User: The target is the bacterial 50S ribosomal protein L30: MTKTTTGKGMGKMVRVTQVRSAIGGTTRQRESLRGLGLRRIGASAIVQDNPANRGLIRRVQHLLAVEE
The starting binder is a nanobody: QVQLVESGGGSVQAGGSLRLSCAASGSTSSITAMGWFRQAPGKEREGVAALNVGSGNTYYANSVKGRFTVSLDNAKNTVYLQMNSLKPEDTALYYCAAFVVVYFSPSSVSFLDYWGQGTQVTVSA

A model of the two together, with the target as the first chain:
């Protein structure tokens, strides 16, 4: 089960998984999911932990599981 | 279960190029992302490049941007790291990694990470 993200190099990375549907969500929410590379329930991606990505995550946090 | 086999390492002079390969086998349809990490003697392991399988999005360490390119051949389940303009500070043991989501629900997500044995890259001045 042990997860290792990061150290130096790419900076801190976070793993985001879409666990809820975007159906009925706003355009901003769907665009935020697209910015994270998430297209459906079950999709998962690694993103850099930076202010831009944290903004995207915040907008759709109710749809995501986030692992740091 | 996923097995990863790296290849393509070796010795090269500064300014040279190498292409690393990482072939994945086993239950590869569950892989969500693949990446390359490196560790030089006496240093912490660091992320070099990563690729999200679904979106195709890529990420690079600042120290390698513009010089390294990660890519995926889905038909062969193989990720590559093209390393150009190599510098002595790129010398390290390079590892391939694959990331798998095994279970998710609104309240829980489980992951497994798979790692290769590593391939040595040595860049001489």
């Amino acid at each position: 089960m042990t997860k290792t993200t990061t150290g130096k190099g790419m900076g801190k990375m976070v793993r985001v998984t879409q666990v809820r549907s975007a159906i009925g969500g706003t355009t901003r929410q769907r665009e935020s999911l697209r910015g994270l590379g998430l297209r459906r329930i079950g999709a998962s991606a690694i993103v850099q932990d930076n202010p831009a990505n944290r903004g995207l995550i915040r907008r759709v946090q109710h749809l995501l599981a986030v692992e740091e | 279960q996923v097995q990863l086999v790296e290849s393509g390492g070796g010795s090269v002079q500064a300014g040279g190029s190498l292409r690393l390969s990482c072939a994945a086998s086993g239950s590869t349809s569950s892989i969500t992302a693949m990446g390359w990490f490196r560790q030089a003697p006496g240093k912490e392991r660091e992320g070099v490049a990563a690729l999200n399988v679904g979106s195709g999005n890529t990420y690079y360490a600042n120290s390698v941007k513009g010089r390294f390119t990660v890519s995926l051949d889905n038909a062969k389940n193989t990720v590559y790291l093209q390393m150009n303009s190599l510098k002595p500070e790129d010398t390290a043991l390079y590892y391939c990694a694959a990331f798998v989501v095994v279970y998710f629900s609104p309240s829980s997500v489980s992951f497994l990470d798979y790692w290769g044995q590593g391939t040595q890259v040595t860049v001489s001045a």
How does it sit on the target?

Expert: The structures and binding changes here are computed predictions rather than observations. Numbering runs sequentially along each chain, with no antibody scheme.

The nanobody lies mostly across the target's strands. The binder's A33 and F99 meet target I46, and its T32 meets S44. In CDR2, A50 touches target M10, N52 rests against A45 and hydrogen-bonds to the I46 backbone, and Y59 covers M13, V47 and Q48. In CDR3, F104 reaches target V19, I41 and G42, V109 meets T17 and A65, F111 lies against R15 and E67, and D113 forms a salt bridge with R15. The framework touches the target's loop at K8 and G9.

User: What does N52->R in the binder do to binding?

Expert: It is predicted to weaken binding greatly. N52 fits against target A45 and bonds to the I46 backbone, whereas the arginine variant has no reliable placement on the target. A long, charged side chain probably cannot reproduce that short-range hydrogen bond. The starting design remains the current lead.

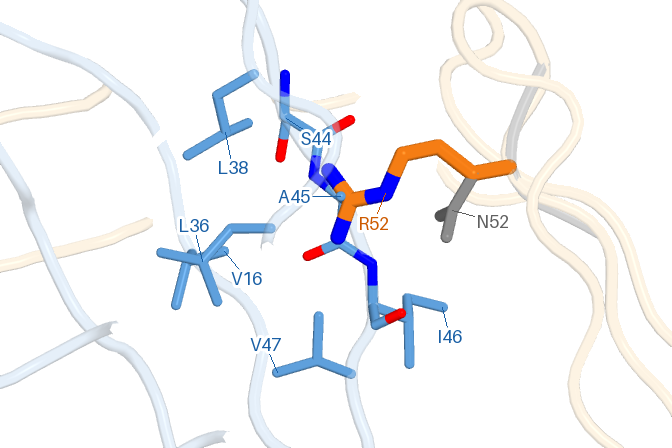
N52->R overlaid on the lead's pose near target A45 and I46, with the old side chain gray, the new one orange and target residues blue. Dashes in these pictures mark polar contacts in a single prediction; the text follows the consensus of the predictions, so the two can differ.

User: Imagine a version that differs from the current lead only by F111->Y. How would its affinity compare?

Expert: Its predicted affinity is far lower. The binder's F111 lies against target R15 and E67, and with tyrosine the complex becomes uncertain. The added hydroxyl may be crowded or lack a partner, though the contacts do not settle this.

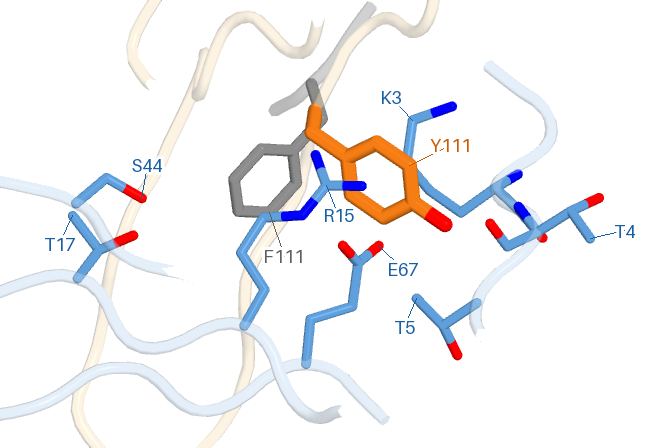
F111->Y overlaid on the lead's pose near target R15, T17, S44 and E67.

User: Is N52->L affinity-enhancing, affinity-reducing or neutral?

Expert: Strongly affinity-reducing, by prediction, and no dependable pose emerges. Leucine is close to asparagine in size but cannot hydrogen-bond to the target's I46 backbone. Together with the arginine result, this suggests the site needs both compactness and polarity.

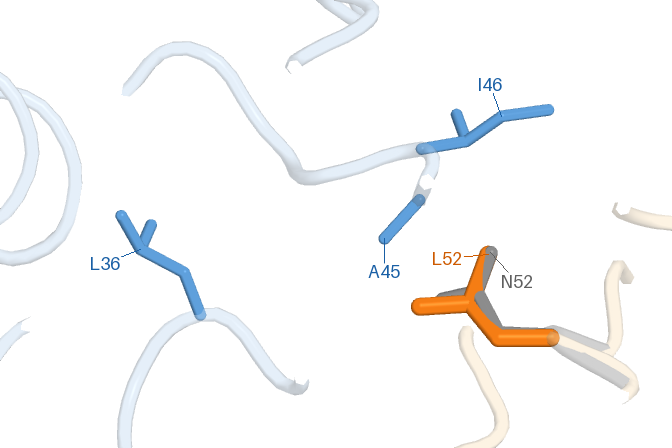
N52->L overlaid on the lead's pose near target L36, A45 and I46.

User: What happens when N52->L is paired with V101->P?

Expert: Modelled binding again weakens sharply, with no settled placement. The binder's V101, in CDR3, only grazes target T17 and S44. Since N52->L causes a large drop alone, this round says little about proline.

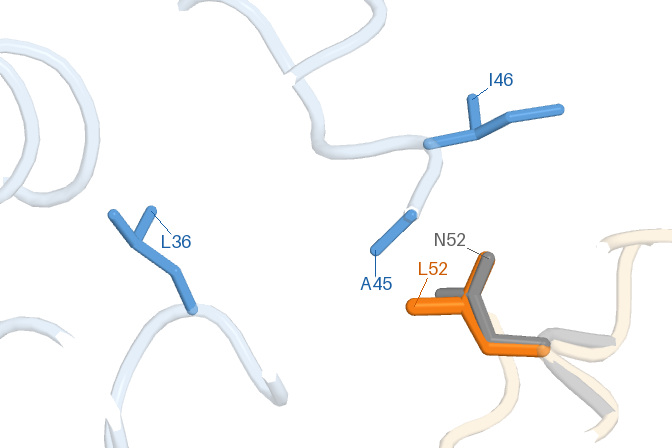
N52->L from the paired variant, overlaid on the lead's pose near target L36, A45 and I46.

User: How would a version with only F111->I compare?

Expert: Lower affinity is expected, and the binder's position becomes unclear. Isoleucine keeps the hydrophobic character but gives up the flat ring beside target R15 and E67. Aromatic faces often pair well with arginine, which may be what is missed.

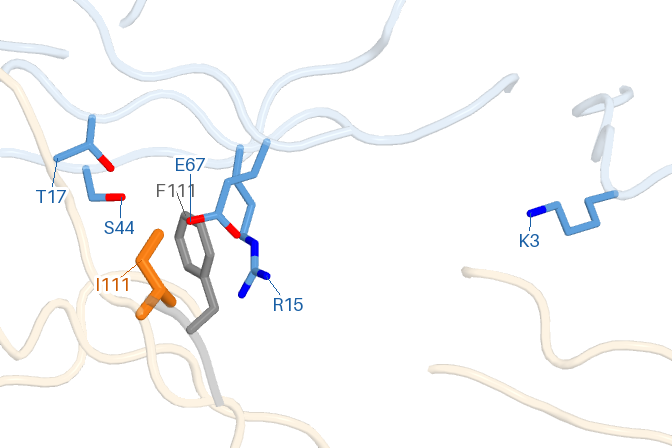
F111->I beside target R15, T17, S44 and E67.

User: How would you categorise A50->R?

Expert: As affinity-reducing in the prediction. The binder's small A50 touches target M10, and the arginine variant yields no trustworthy arrangement. A bulky, charged group probably suits this nonpolar spot poorly.

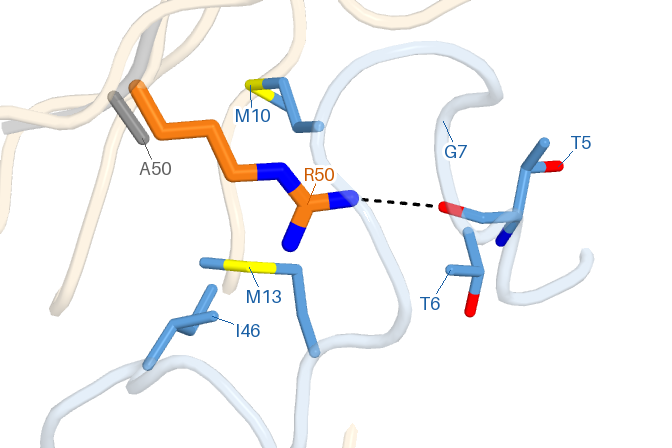
A50->R among target M10, M13 and I46.

User: What do Y59->R and V101->I do together?

Expert: They are predicted to weaken binding severely, leaving the pose unresolved. The pair removes the binder's ring from target M13, V47 and Q48 and enlarges a side chain that skims T17 and S44. The lost ring is a plausible cause, but this round cannot separate the two.

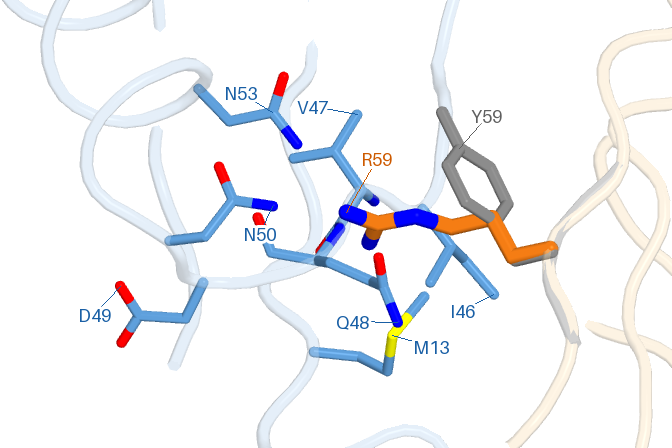
Y59->R overlaid on the lead's pose near target M13, V47 and Q48.

User: Suppose the only difference is G54->L. How does affinity compare?

Expert: It is computed to be much lower, with no convincing placement. The binder's G54 only brushes target R39, so lost contact hardly explains this. Glycine may allow a CDR2 turn that leucine strains.

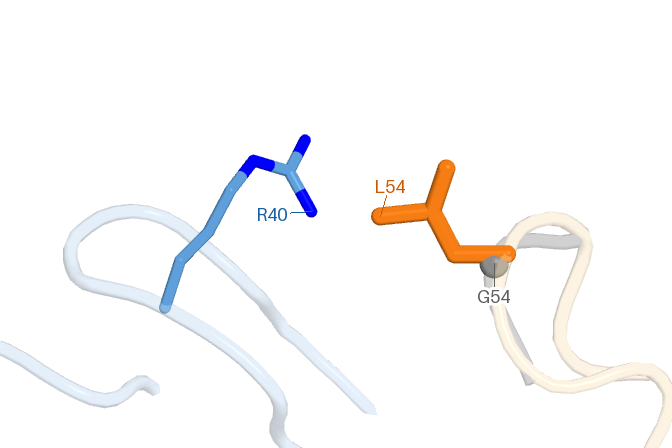
G54->L overlaid on the lead's pose near target R40.

User: Which category does S55->Y fall into?

Expert: Affinity-reducing, according to the prediction. The binder's S55 sits against target G37 in a loop, while the tyrosine variant cannot be placed with confidence. There may be too little room for a ring so near the target's backbone. The starting design is still the current lead.

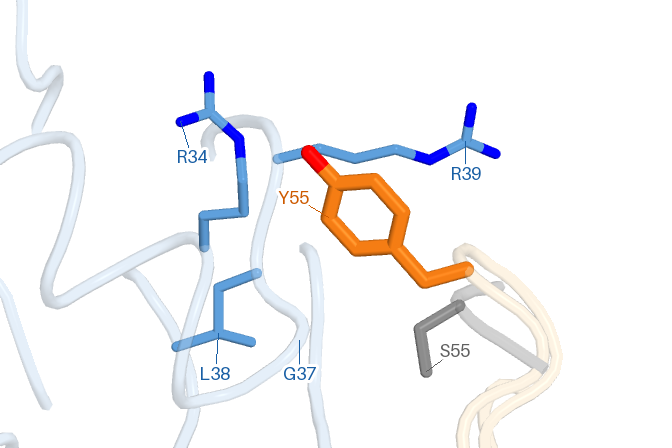
S55->Y beside target R34, G37, L38 and R39.

User: What does F111->W do to binding?

Expert: It is predicted to strengthen binding greatly, and this variant becomes the current lead. Where phenylalanine meets target R15 and E67, tryptophan meets R15, S44 and I46. Its broader ring system seems to span the strands while keeping an aromatic face by the arginine, a fit that neither isoleucine nor tyrosine's hydroxyl would supply. The gain comes even though the binder's S55, F104 and P106 lose contact with target G37, V19 and R20, respectively.

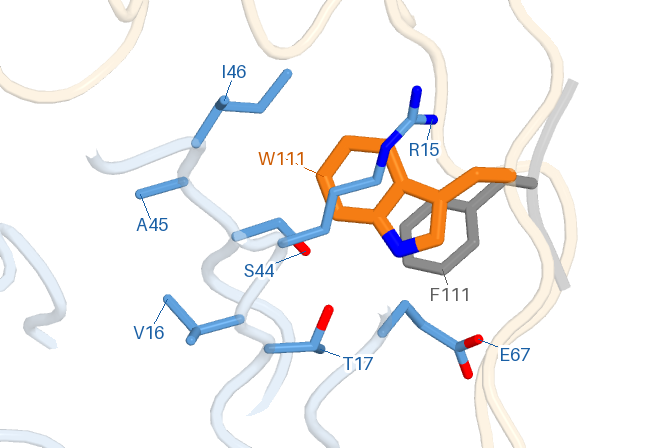
F111->W among target R15, S44, I46 and E67.

User: Imagine the new lead with P106->S and W111->F. How would it compare?

Expert: Its expected affinity is far lower, and its pose is uncertain. Restoring phenylalanine gives up tryptophan's reach to target S44 and I46, which could be enough to explain the drop. The binder's P106 only grazes target V19 and R20, and serine might loosen CDR3, but its share is unknown.

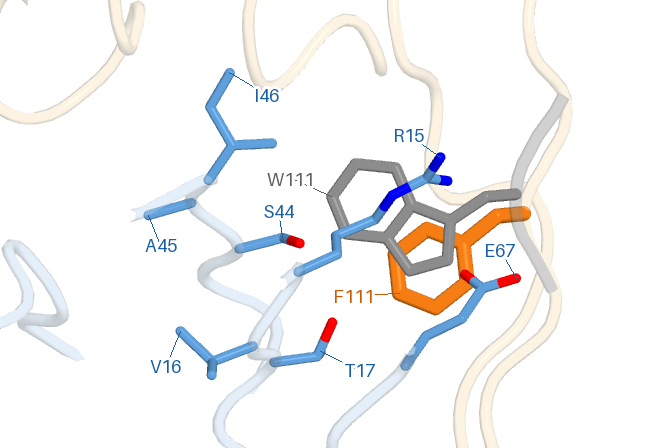
W111->F among target R15, S44, I46 and E67.

User: Does Y59->V enhance affinity, reduce it or leave it alone?

Expert: It reduces predicted affinity. In this lead Y59 lies against target V47 and Q48; valine keeps those and also touches M13. Elsewhere, however, the binder's E46 loses its contact and backbone hydrogen bond with target G9, and A50 leaves M10. The larger tyrosine may help seat the binder against that loop.

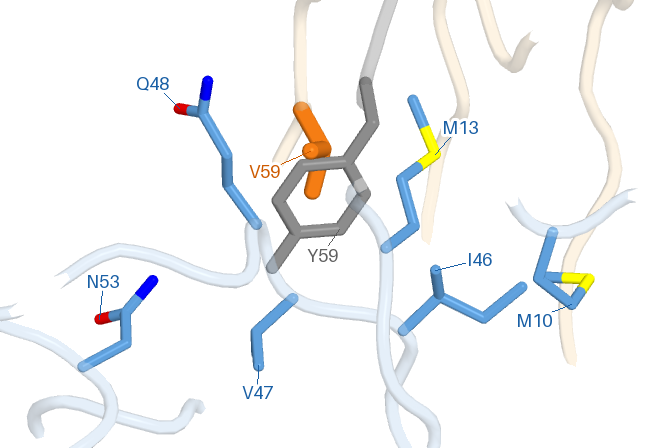
Y59->V near target M10, M13, V47 and Q48.

User: What does Y59->R do by itself?

Expert: It sharply weakens modelled binding, and no reliable complex forms in the prediction. A flexible, charged chain apparently cannot replace the ring over target V47 and Q48. So this substitution is costly even without V101->I, at least in the W111 lead.

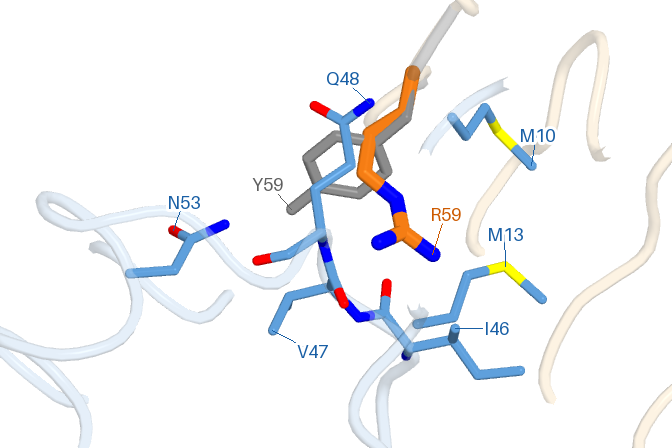
Y59->R overlaid on the lead's pose near target M13, V47 and Q48.

User: How would a version differing only by D113->F compare?

Expert: Much lower affinity is predicted, with the pose left in doubt. The binder's D113 forms a salt bridge with target R15, which phenylalanine cannot do. That arginine seems to favor a negative partner here, alongside the ring at 111.

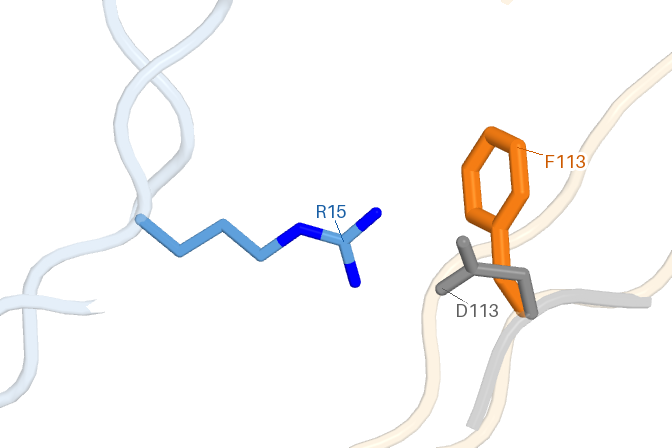
D113->F overlaid on the lead's pose beside target R15.

User: How would you classify A50->V?

Expert: As affinity-enhancing in the prediction, so it joins W111 in the current lead. Alanine touches target M10, while valine reaches M13 and I46. A modest nonpolar enlargement probably fills space between these hydrophobic side chains without arginine's length or charge.

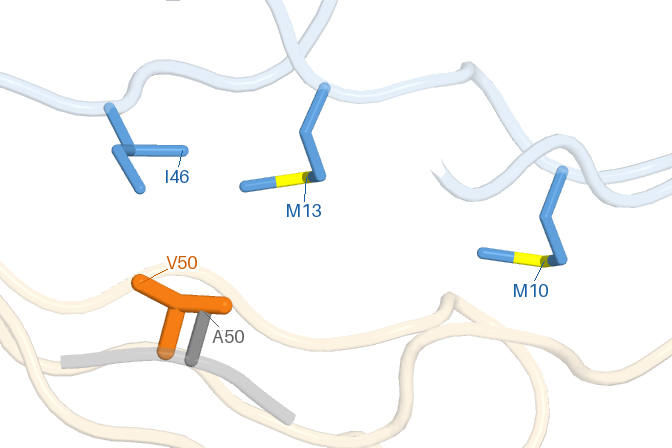
A50->V among target M10, M13 and I46.

User: What do T32->V and S105->R do to binding?

Expert: Together they are predicted to strengthen it, and both enter the current lead. In CDR1, V32 keeps threonine's contact with target S44, with a methyl replacing the hydroxyl. In CDR3, S105 skims target V19, and R105 skims I41 instead. Nearby, the binder's V101 gains contact with target S44 and Y103 with G42, while F104 leaves I41 and G42. A resettling of CDR3 may underlie the gain, but neither substitution can be credited alone.

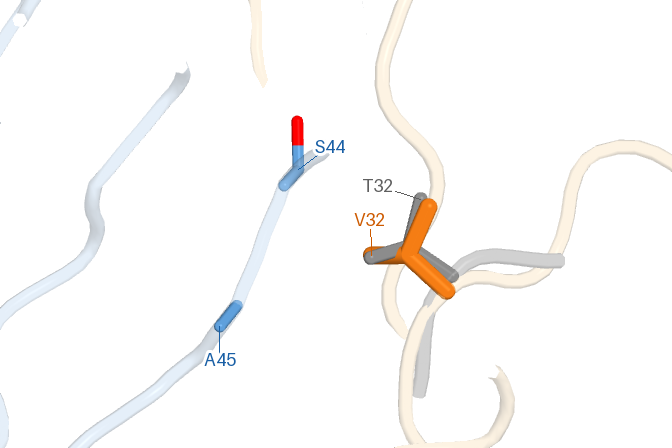
T32->V beside target S44 and A45.

User: Picture that lead with Y59->E and S107->V. How does its affinity compare?

Expert: It is computed to be lower. E59 keeps tyrosine's contacts with target M13, V47 and Q48 and adds a hydrogen bond to the Q48 backbone, while V107 touches target V19 more lightly than serine does.

The pose also shifts. The binder's F37 and F99 gain target M10, and its Y60 backbone bonds to Q48, but its E46, A61 and V101 lose target G9, M10 and S44, respectively. The new hydrogen bonds apparently do not compensate, and the cost cannot be assigned to either substitution.

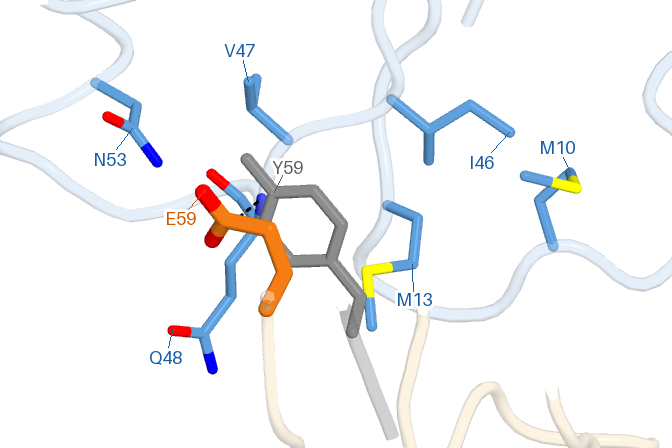
Y59->E near target M13, V47 and Q48.

User: Is F104->Y enhancing, reducing or neutral?

Expert: Affinity-neutral, as predicted, so the current lead keeps F104. By now this binder position has no persistent target contact with either ring, which probably explains why the hydroxyl matters little. The binder's E46 gains a hydrogen bond to the target's G9 backbone, with no notable benefit.

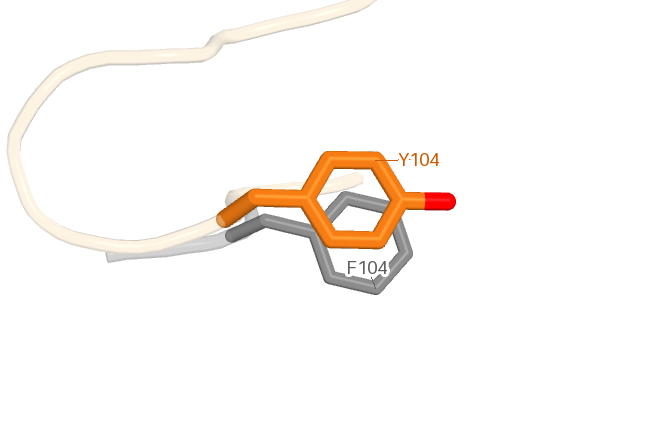
F104->Y, with no target residue close enough to be drawn.

User: What do N52->R and N57->A do to binding?

Expert: They are expected to weaken it greatly, and the complex has no dependable pose. The binder's N57 only brushes target G35 and G37, whereas N52 still contacts A45 and bonds to the I46 backbone. The result echoes N52->R in the starting design, though alanine's own effect is not isolated.

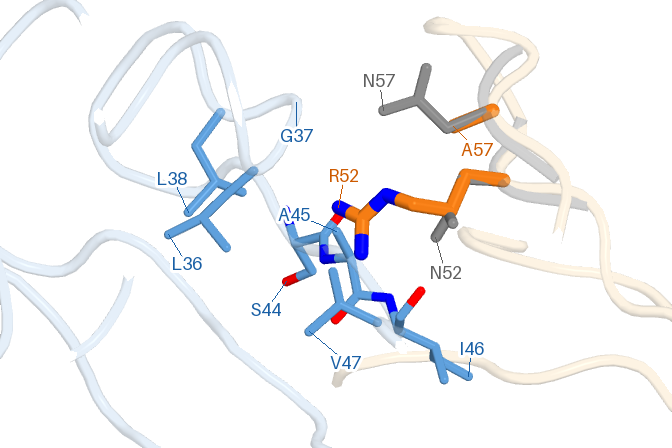
N52->R and N57->A overlaid on the lead's pose near target G37, A45 and I46.

User: Which design comes out best overall?

Expert: The one carrying T32->V, A50->V, S105->R and F111->W: QVQLVESGGGSVQAGGSLRLSCAASGSTSSIVAMGWFRQAPGKEREGVAVLNVGSGNTYYANSVKGRFTVSLDNAKNTVYLQMNSLKPEDTALYYCAAFVVVYFRPSSVSWLDYWGQGTQVTVSA

Its predicted binding is far better than the start's, and its interface is modelled with confidence. In it, the binder's V50 touches target M10, M13 and I46, and W111 spans R15, S44, I46 and E67.

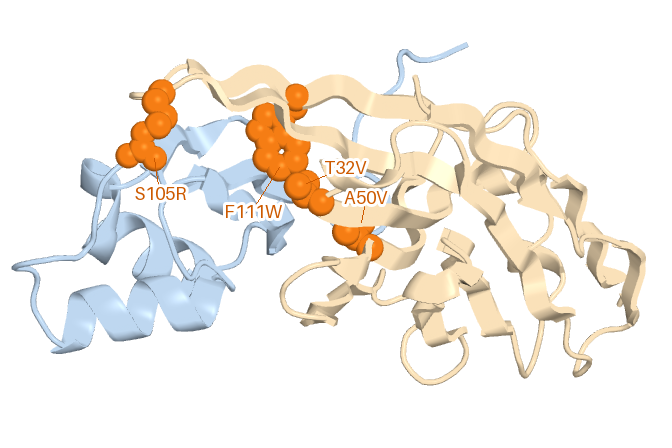
The whole final complex, with the target pale blue, the binder pale orange and side chains that differ from the start as orange spheres.

User: What does this target want from a binder?

Expert: The predictions favor close coverage of the strands around target I46 and R15. On the binder, that means tryptophan at 111, a small branched hydrophobe such as valine at 50, and tyrosine at 59 over target M13, V47 and Q48. They also favor keeping N52 for its hydrogen bond to the I46 backbone and D113 for its salt bridge with R15.

The binder's A33 and F99 add coverage of target I46, Y103 and V109 extend the CDR3 contact, and the framework holds the target's K8 to M10 loop, though these positions are untested. V32 and R105 are supported only as a pair, and position 104 accepts either phenylalanine or tyrosine.

The predictions argue against arginine at binder positions 50, 52 and 59, leucine at 52, valine at 59, and bulky side chains at 54 and 55. They also disfavor replacing W111 with phenylalanine, tyrosine or isoleucine, or trading the charge at 113 for a hydrophobic ring.